The target is a NIPSNAP domain-containing protein: MKLRILPGKTKEFYEAFAYAPKVFEAEKAAGIITGYSIMTSVNFEGPEKWDVMYVLHFKNMAVLDTSADLAEPIIAKVYGSPEKRAEVLRMRAESTEVVSSELVREIQLKPVP

The starting binder is a nanobody (VHH): QVQLVESGGGLVQAGGSLRLSCAASGSILFFFEMGWYRQAPGKQRELVAAIFFFFGTTYADSVKGRFTLSRDNAKNTVYLQMNSLKPEDTAVYYCNVWGIRRYWGQGTQVTVSS

Predicted complex (target, then binder):
Amino acid sequence: MKLRILPGKTKEFYEAFAYAPKVFEAEKAAGIITGYSIMTSVNFEGPEKWDVMYVLHFKNMAVLDTSADLAEPIIAKVYGSPEKRAEVLRMRAESTEVVSSELVREIQLKPVP
Amino acid sequence: QVQLVESGGGLVQAGGSLRLSCAASGSILFFFEMGWYRQAPGKQRELVAAIFFFFGTTYADSVKGRFTLSRDNAKNTVYLQMNSLKPEDTAVYYCNVWGIRRYWGQGTQVTVSS
């Protein structure tokens, strides 16, 4: 997931996205994801600039079919209240846009002799 | 190019139900963040419900408990189940892929008569 922060919305974005590590750690502890990374661009020379990228690791494709339903009760606890969660998700919605979202598979290449 | 097509709107009496659909081409629904918005005449467009993959689902207070988001990844489709409809739910409903603001659907009219 590659995100671009909207003009003038940096503070609001990071206030909302500060919940992401707690969400991802809770999902990892529940076995929904096997790991995650959150990154910023250091130097960018591409057609569409992005500001923040996060990567989630899954064991297999079958987990993806049920992951949102399994995550719901876990996420609810992270925010402390339904009202706080709605506020945080609204702030994210109003502060950023998705540049790209991809599903990728790691491949193993044989070294050339 | 992503295209979003809303459907399932119509005229319904208060207390009734409708199910809206948002179908996408271009296969971006697999890991997208998505929202339903509505706009009544003379009002600003407002968030109705949103799904943030791996962060959860949120609803506007005015629809909480009555509306339910769901998705079918195999069909590249997101649904909004609207129950216990009220006249104040009358609006054009739009789906959008969050953060990809250029991917708005054309909207579907929902009219709730008293």

Residues are numbered sequentially along each chain, not by an antibody scheme. The site includes a hydrophobic patch around target F24, Y54, L56 and F58, met by binder F54 and F55 in CDR2. A target helix carrying R85, L89, R92 and A93 meets binder F52 and T58, while binder E33 forms a salt bridge with target R92. Every structure and outcome here is a computer prediction, untested by experiment.

Each mutant is compared with the baseline, the best design so far.

## Mutant 1: G56→K

Problem: Binder G56, in CDR2, only grazes target E72 and R85. What happens with a long, positive lysine here?

Solution: Predicted affinity falls sharply, and the edit is dropped. The binder can no longer be placed reliably. The loop may need glycine's small size or flexibility, and target R85 may repel the charge.

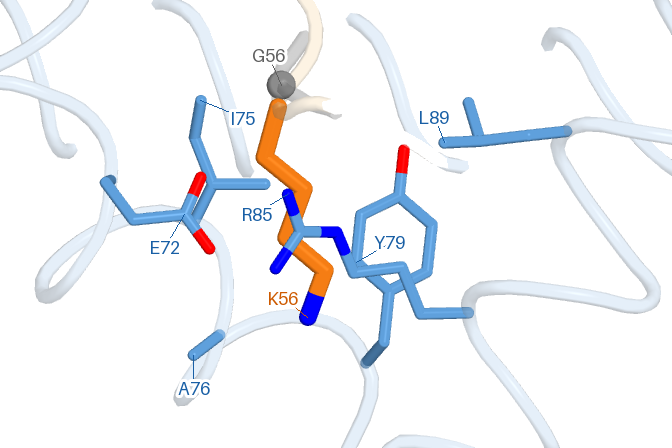
G56→K laid onto the baseline pose, with the old side chain gray, the new one orange, and target residues, including E72 and R85, blue. Throughout, dashed lines are the polar contacts of just the one model drawn; the text counts only contacts that most of the models share.

## Mutant 2: R101→P

Problem: Binder R101, in CDR3, brushes target E97. Does swapping it for a rigid proline matter?

Solution: The edit is predicted to be harmless but brings no gain, so the baseline stays. Proline finds no lasting contact, and binder F30 and F31 lose touch with target L64. The arginine probably contributes little.

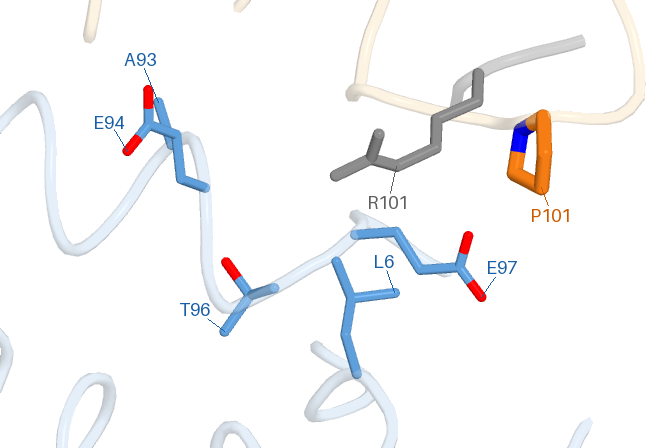
R101→P near target L6, T96 and E97.

## Mutant 3: G56→D

Problem: Binder G56 lies just within reach of target E72 and R85. How does a short, negative aspartate fare?

Solution: Predicted affinity is about unchanged, and glycine stays. In a shifted pose, aspartate forms a salt bridge with target R85 and a hydrogen bond to Y79, but binder F31 loses target L64, S101 and L103. The gains and losses seem to cancel.

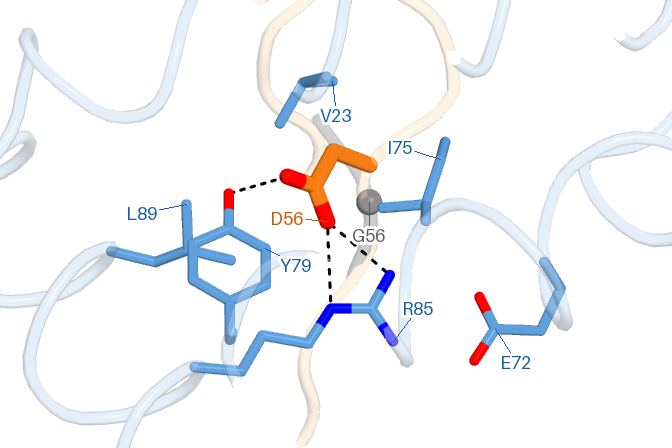
G56→D with target I75, Y79, R85 and L89.

## Mutant 4: G56→L

Problem: What if binder G56, with its faint contacts to target E72 and R85, becomes a hydrophobic leucine?

Solution: This mutant is predicted to bind worse and is set aside. Its placement is uncertain. Leucine may disturb the loop without offering aspartate's compensating polar bonds.

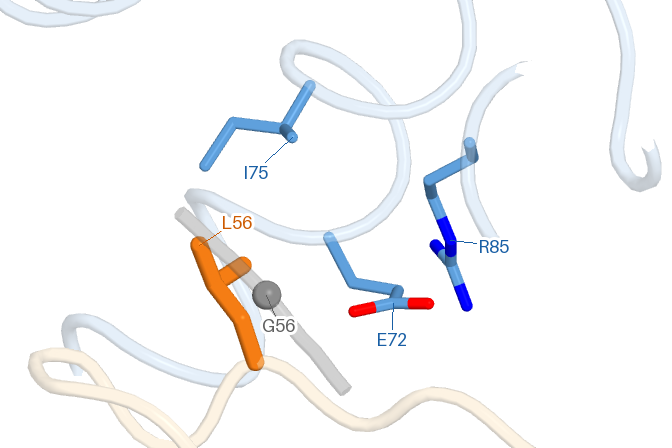
G56→L beside target E72, I75 and R85.

## Mutant 5: F54→D

Problem: Binder F54 rests against target L56, F58 and S67. What follows from trading its ring for aspartate?

Solution: The modelled interface deteriorates, so phenylalanine remains. No dependable pose emerges, plausibly because a short, charged group covers hydrophobic surface poorly and is costly to remove from water.

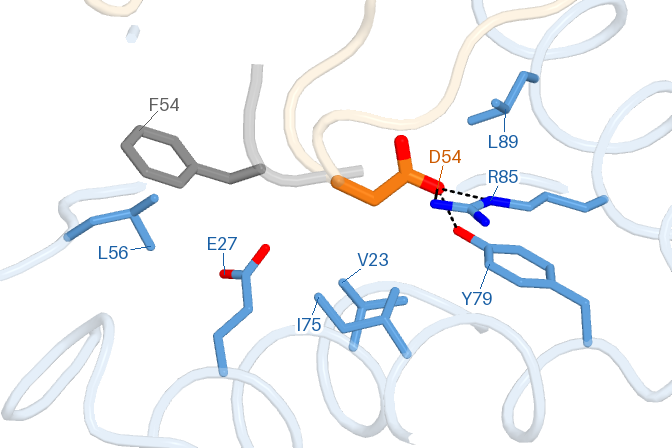
F54→D with target V23, E27 and L56.

## Mutant 6: G56→A

Problem: Alanine adds just a methyl group to binder G56, which skims target E72 and R85. What does that do?

Solution: The result is a large predicted loss, with no settled pose, and glycine is retained. Since alanine fares worse than leucine, bulk alone is no explanation. The loop may favor a backbone shape that glycine adopts most easily, a cost only aspartate offsets among the replacements tried.

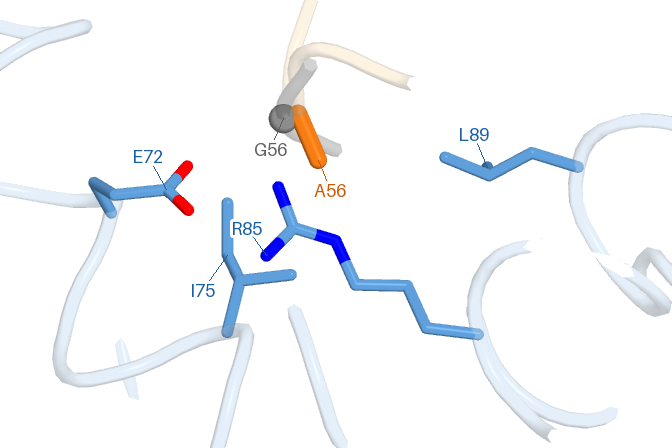
G56→A laid onto the baseline pose, near target E72, I75 and R85.

## Mutant 7: F52→L

Problem: Binder F52 lies against L89, R92 and A93 on the target helix. How does the smaller leucine compare?

Solution: Predicted affinity rises, and this mutant becomes the baseline. Leucine keeps the same partners. Binder F55 gains contact with target F17 and a backbone hydrogen bond to Y79, while binder W98 pairs backbones with target V98. A smaller hydrophobic group may let the surrounding loops settle closer.

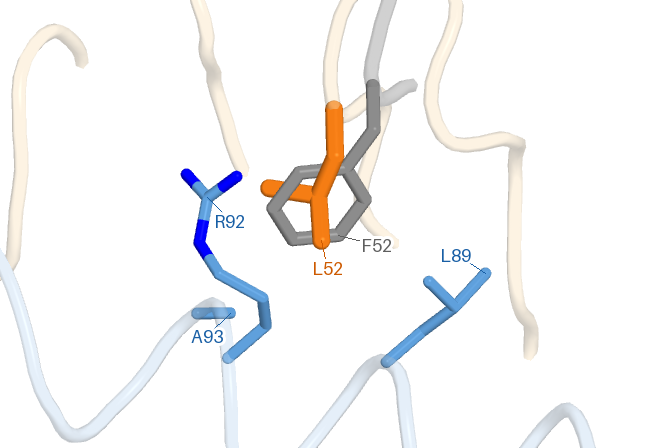
F52→L against target L89, R92 and A93.

## Mutant 8: R101→G

Problem: In the new baseline, binder R101 leans on target L6. What is the effect of removing its side chain?

Solution: The edit is predicted to be helpful and is carried forward. The glycine backbone hydrogen-bonds to target E97, and the backbone of binder T57 to target R85. Flexibility may let CDR3 make a bond that neither arginine nor proline provides.

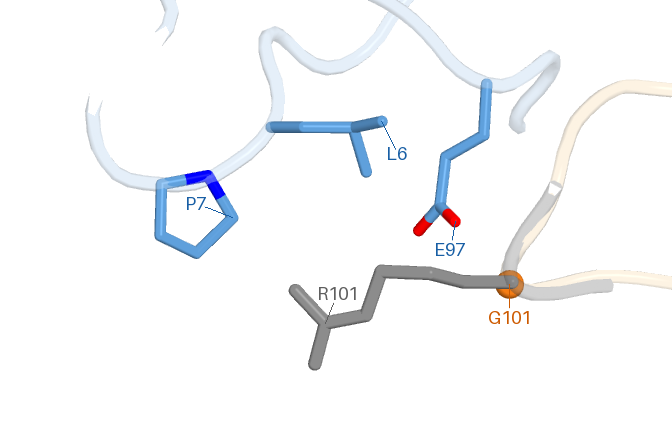
R101→G near target L6, P7 and E97.

## Mutant 9: I100→R

Problem: Binder I100, in CDR3, now contacts target L6, with acidic target residues nearby. Does arginine suit this spot?

Solution: Predicted affinity falls, and isoleucine stays. Arginine only brushes target L6, E94, T96 and E97, while binder R102 loses its packing against target E97. A hydrophobic contact is apparently given up with no salt bridge in return.

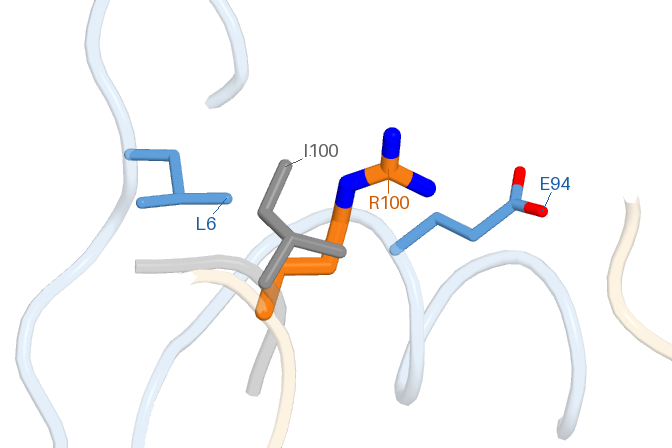
I100→R with target L6 and E94.

## Mutant 10: F55→Y

Problem: Binder F55 sits among target F17, A20, F24 and Y54, its backbone bonded to Y79. What does adding a hydroxyl do?

Solution: The mutant is predicted to bind far worse and is discarded. Its pose is unreliable. The largely nonpolar pocket probably lacks room or a hydrogen-bond partner for the hydroxyl.

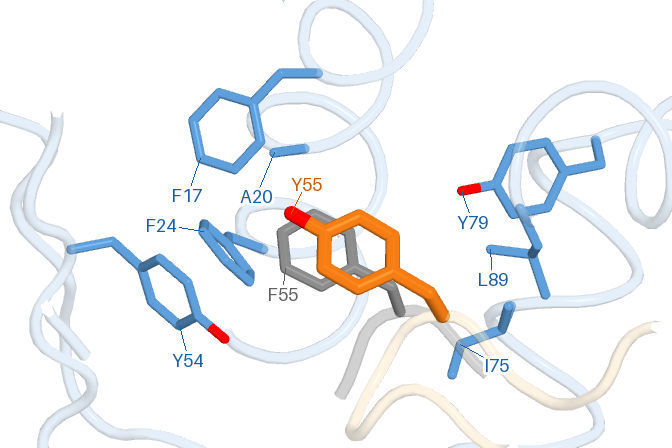
F55→Y among target F17, A20, F24 and Y54.

## Mutant 11: L52→Y

Problem: Binder L52 touches target L89, R92 and A93. How does a tyrosine ring do here?

Solution: The modelled interface deteriorates badly, so leucine is kept. The pose shifts, tyrosine holds target R92 and A93 but loses L89, and binder F53 leaves target M1 and Y54. Longer and more polar than even the original phenylalanine, tyrosine may push the loop out of place.

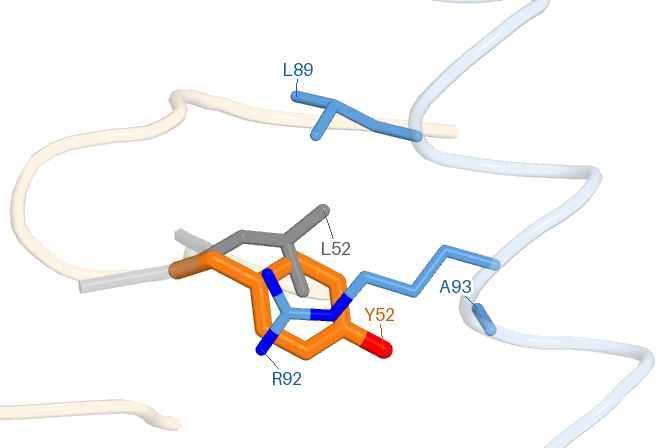
L52→Y beside target L89, R92 and A93.

## Mutant 12: T58→W

Problem: Binder T58, in CDR2, contacts target L89. What comes of a much larger tryptophan?

Solution: Predicted affinity falls steeply, leaving the baseline unchanged. Tryptophan lies against target A86, L89 and R90 and hydrogen-bonds to the A86 backbone. However, binder W98 loses packing with target V98 and S100, as does binder I100 with target L6. Accommodating the big ring may pull CDR3 away.

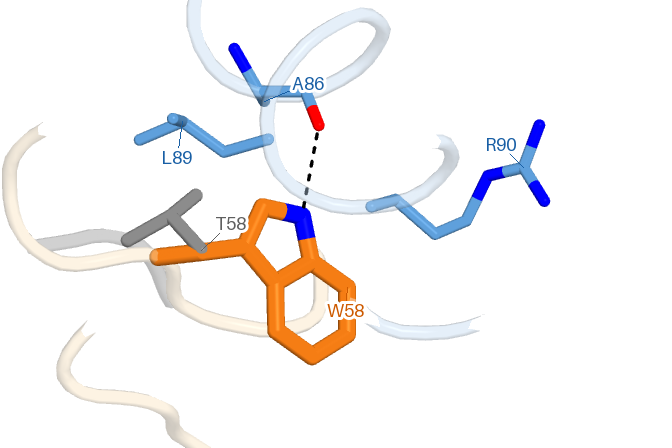
T58→W with target A86, L89 and R90.

## Mutant 13: T58→R

Problem: Suppose binder T58, resting on target L89, becomes a flexible, charged arginine. What changes?

Solution: This edit is predicted to be very harmful and is dropped. The binder finds no clear placement, perhaps because the positive charge lands near target R85 and R90.

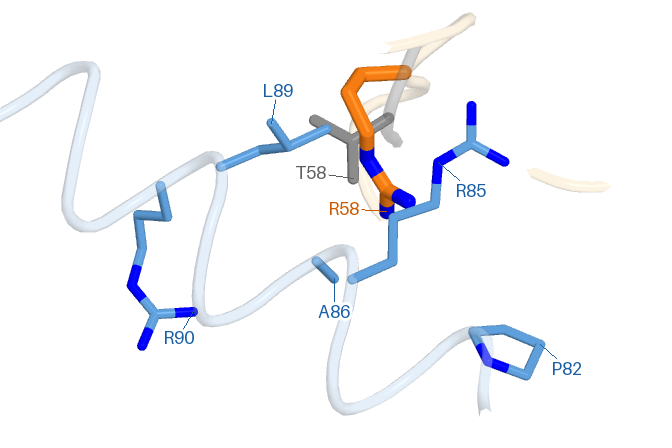
T58→R near target R85, L89 and R90.

## Mutant 14: L52→E

Problem: Binder L52 meets target L89, A93 and the positive R92. How does a negative glutamate fare?

Solution: A large predicted loss keeps leucine in place. The pose becomes uncertain. This position probably needs nonpolar packing, and target R92 already has a salt-bridge partner in binder E33.

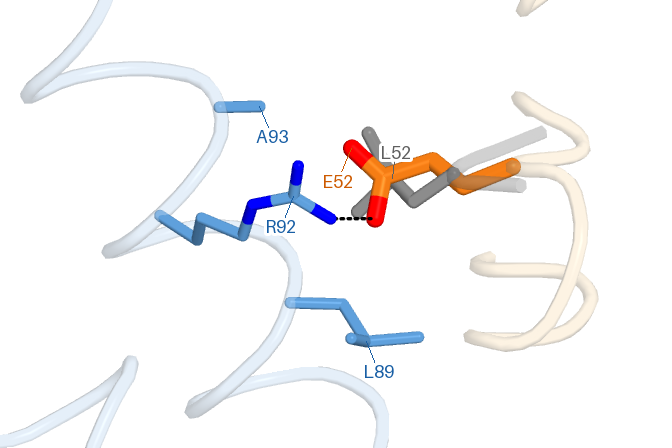
L52→E with target L89, R92 and A93.

## Mutant 15: F54→R

Problem: The target neighbors of binder F54 now include I32, L56, F58, L64, S67 and the acidic E27. What does arginine do among them?

Solution: The mutant is predicted to bind worse and is not kept. Arginine forms a salt bridge with target E27, hydrogen-bonds to S67 and still touches L56 and F58, but loses I32 and L64, among others. The polar bonds seem not to repay the lost aromatic packing.

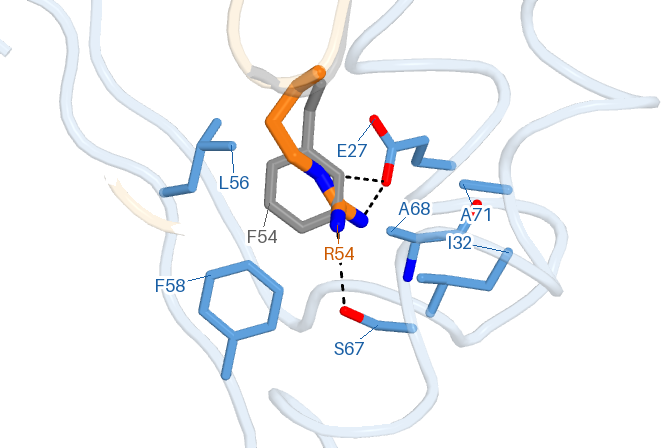
F54→R among target E27, L56, F58 and S67.

## Mutant 16: T58→F

Problem: Binder T58 still rests on target L89. What happens with phenylalanine in its place?

Solution: The modelled interface improves, giving a new baseline. The ring covers target A86, L89 and R90, although binder T57 loses its backbone bond to target R85. Smaller than tryptophan and lacking arginine's charge, phenylalanine may fit the helix without dislodging CDR3.

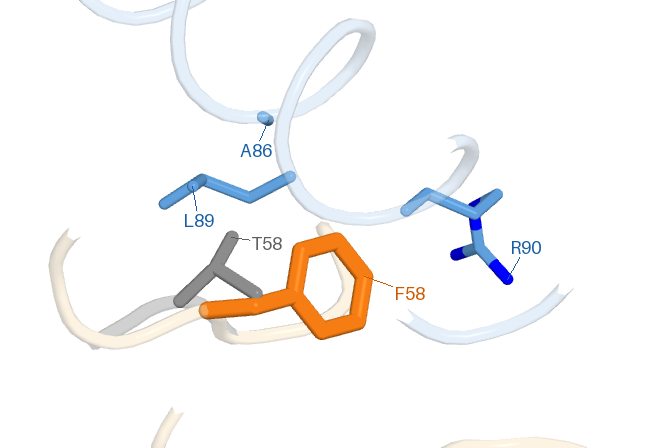
T58→F against target A86, L89 and R90.

## Mutant 17: F54→P

Problem: Binder F54 here contacts target E27, I33, L56, F58 and S67. How does a compact, nonpolar proline compare?

Solution: The edit is predicted to be harmful, and the baseline stands. In a shifted pose, proline touches target F24, E27 and L56 but misses I33, F58 and S67. It probably lacks phenylalanine's reach and may also bend the loop.

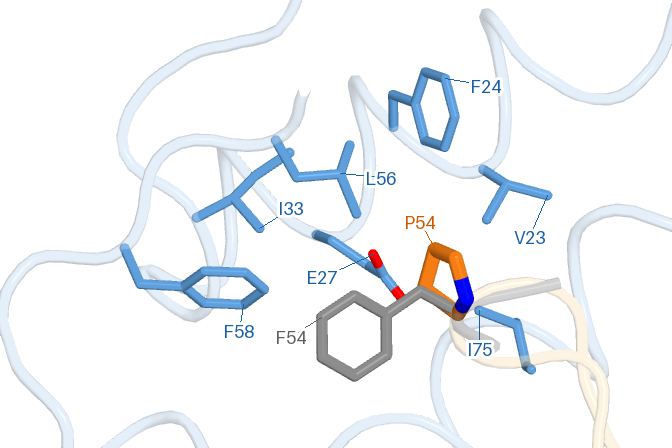
F54→P with target F24, E27, L56 and F58.

## What this target wants

The best design combines F52→L/T58→F/R101→G and is predicted to bind far better than the start, with a confidently modelled interface.

Its sequence is: QVQLVESGGGLVQAGGSLRLSCAASGSILFFFEMGWYRQAPGKQRELVAAILFFFGTFYADSVKGRFTLSRDNAKNTVYLQMNSLKPEDTAVYYCNVWGIGRYWGQGTQVTVSS

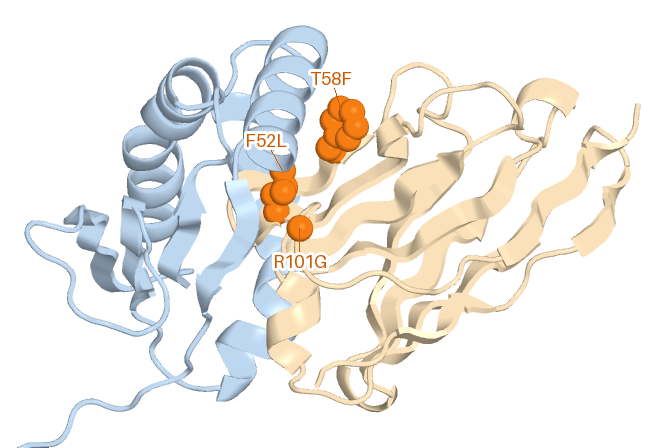
The final complex, with the target pale blue, the binder pale orange, and the side chains changed by F52→L/T58→F/R101→G as orange spheres.

The predictions favor a hydrophobic CDR2 with closely fitted side chains. Binder F54 covers target L56 and F58, and binder F55 occupies the pocket lined by target F17, A20, F24 and Y54. Against the target helix around L89, leucine does best at binder position 52 and phenylalanine at 58. Glycine suits position 56, where only aspartate matches it among the replacements tried.

Around this core, the models favor isoleucine at binder position 100 and glycine at 101, whose backbone bonds to target E97. The salt bridge from binder E33 to target R92 and the backbone pairing of binder W98 with target V98 also feature, though no edit tests them directly.

The predictions argue against charged replacements at binder positions 52, 54, 58 and 100, even where an opposite charge lies nearby. They also disfavor tyrosine at 52 or 55, proline at 54, tryptophan at 58, and alanine, leucine or lysine at 56. New local contacts appear to help only when the rest of the interface stays seated.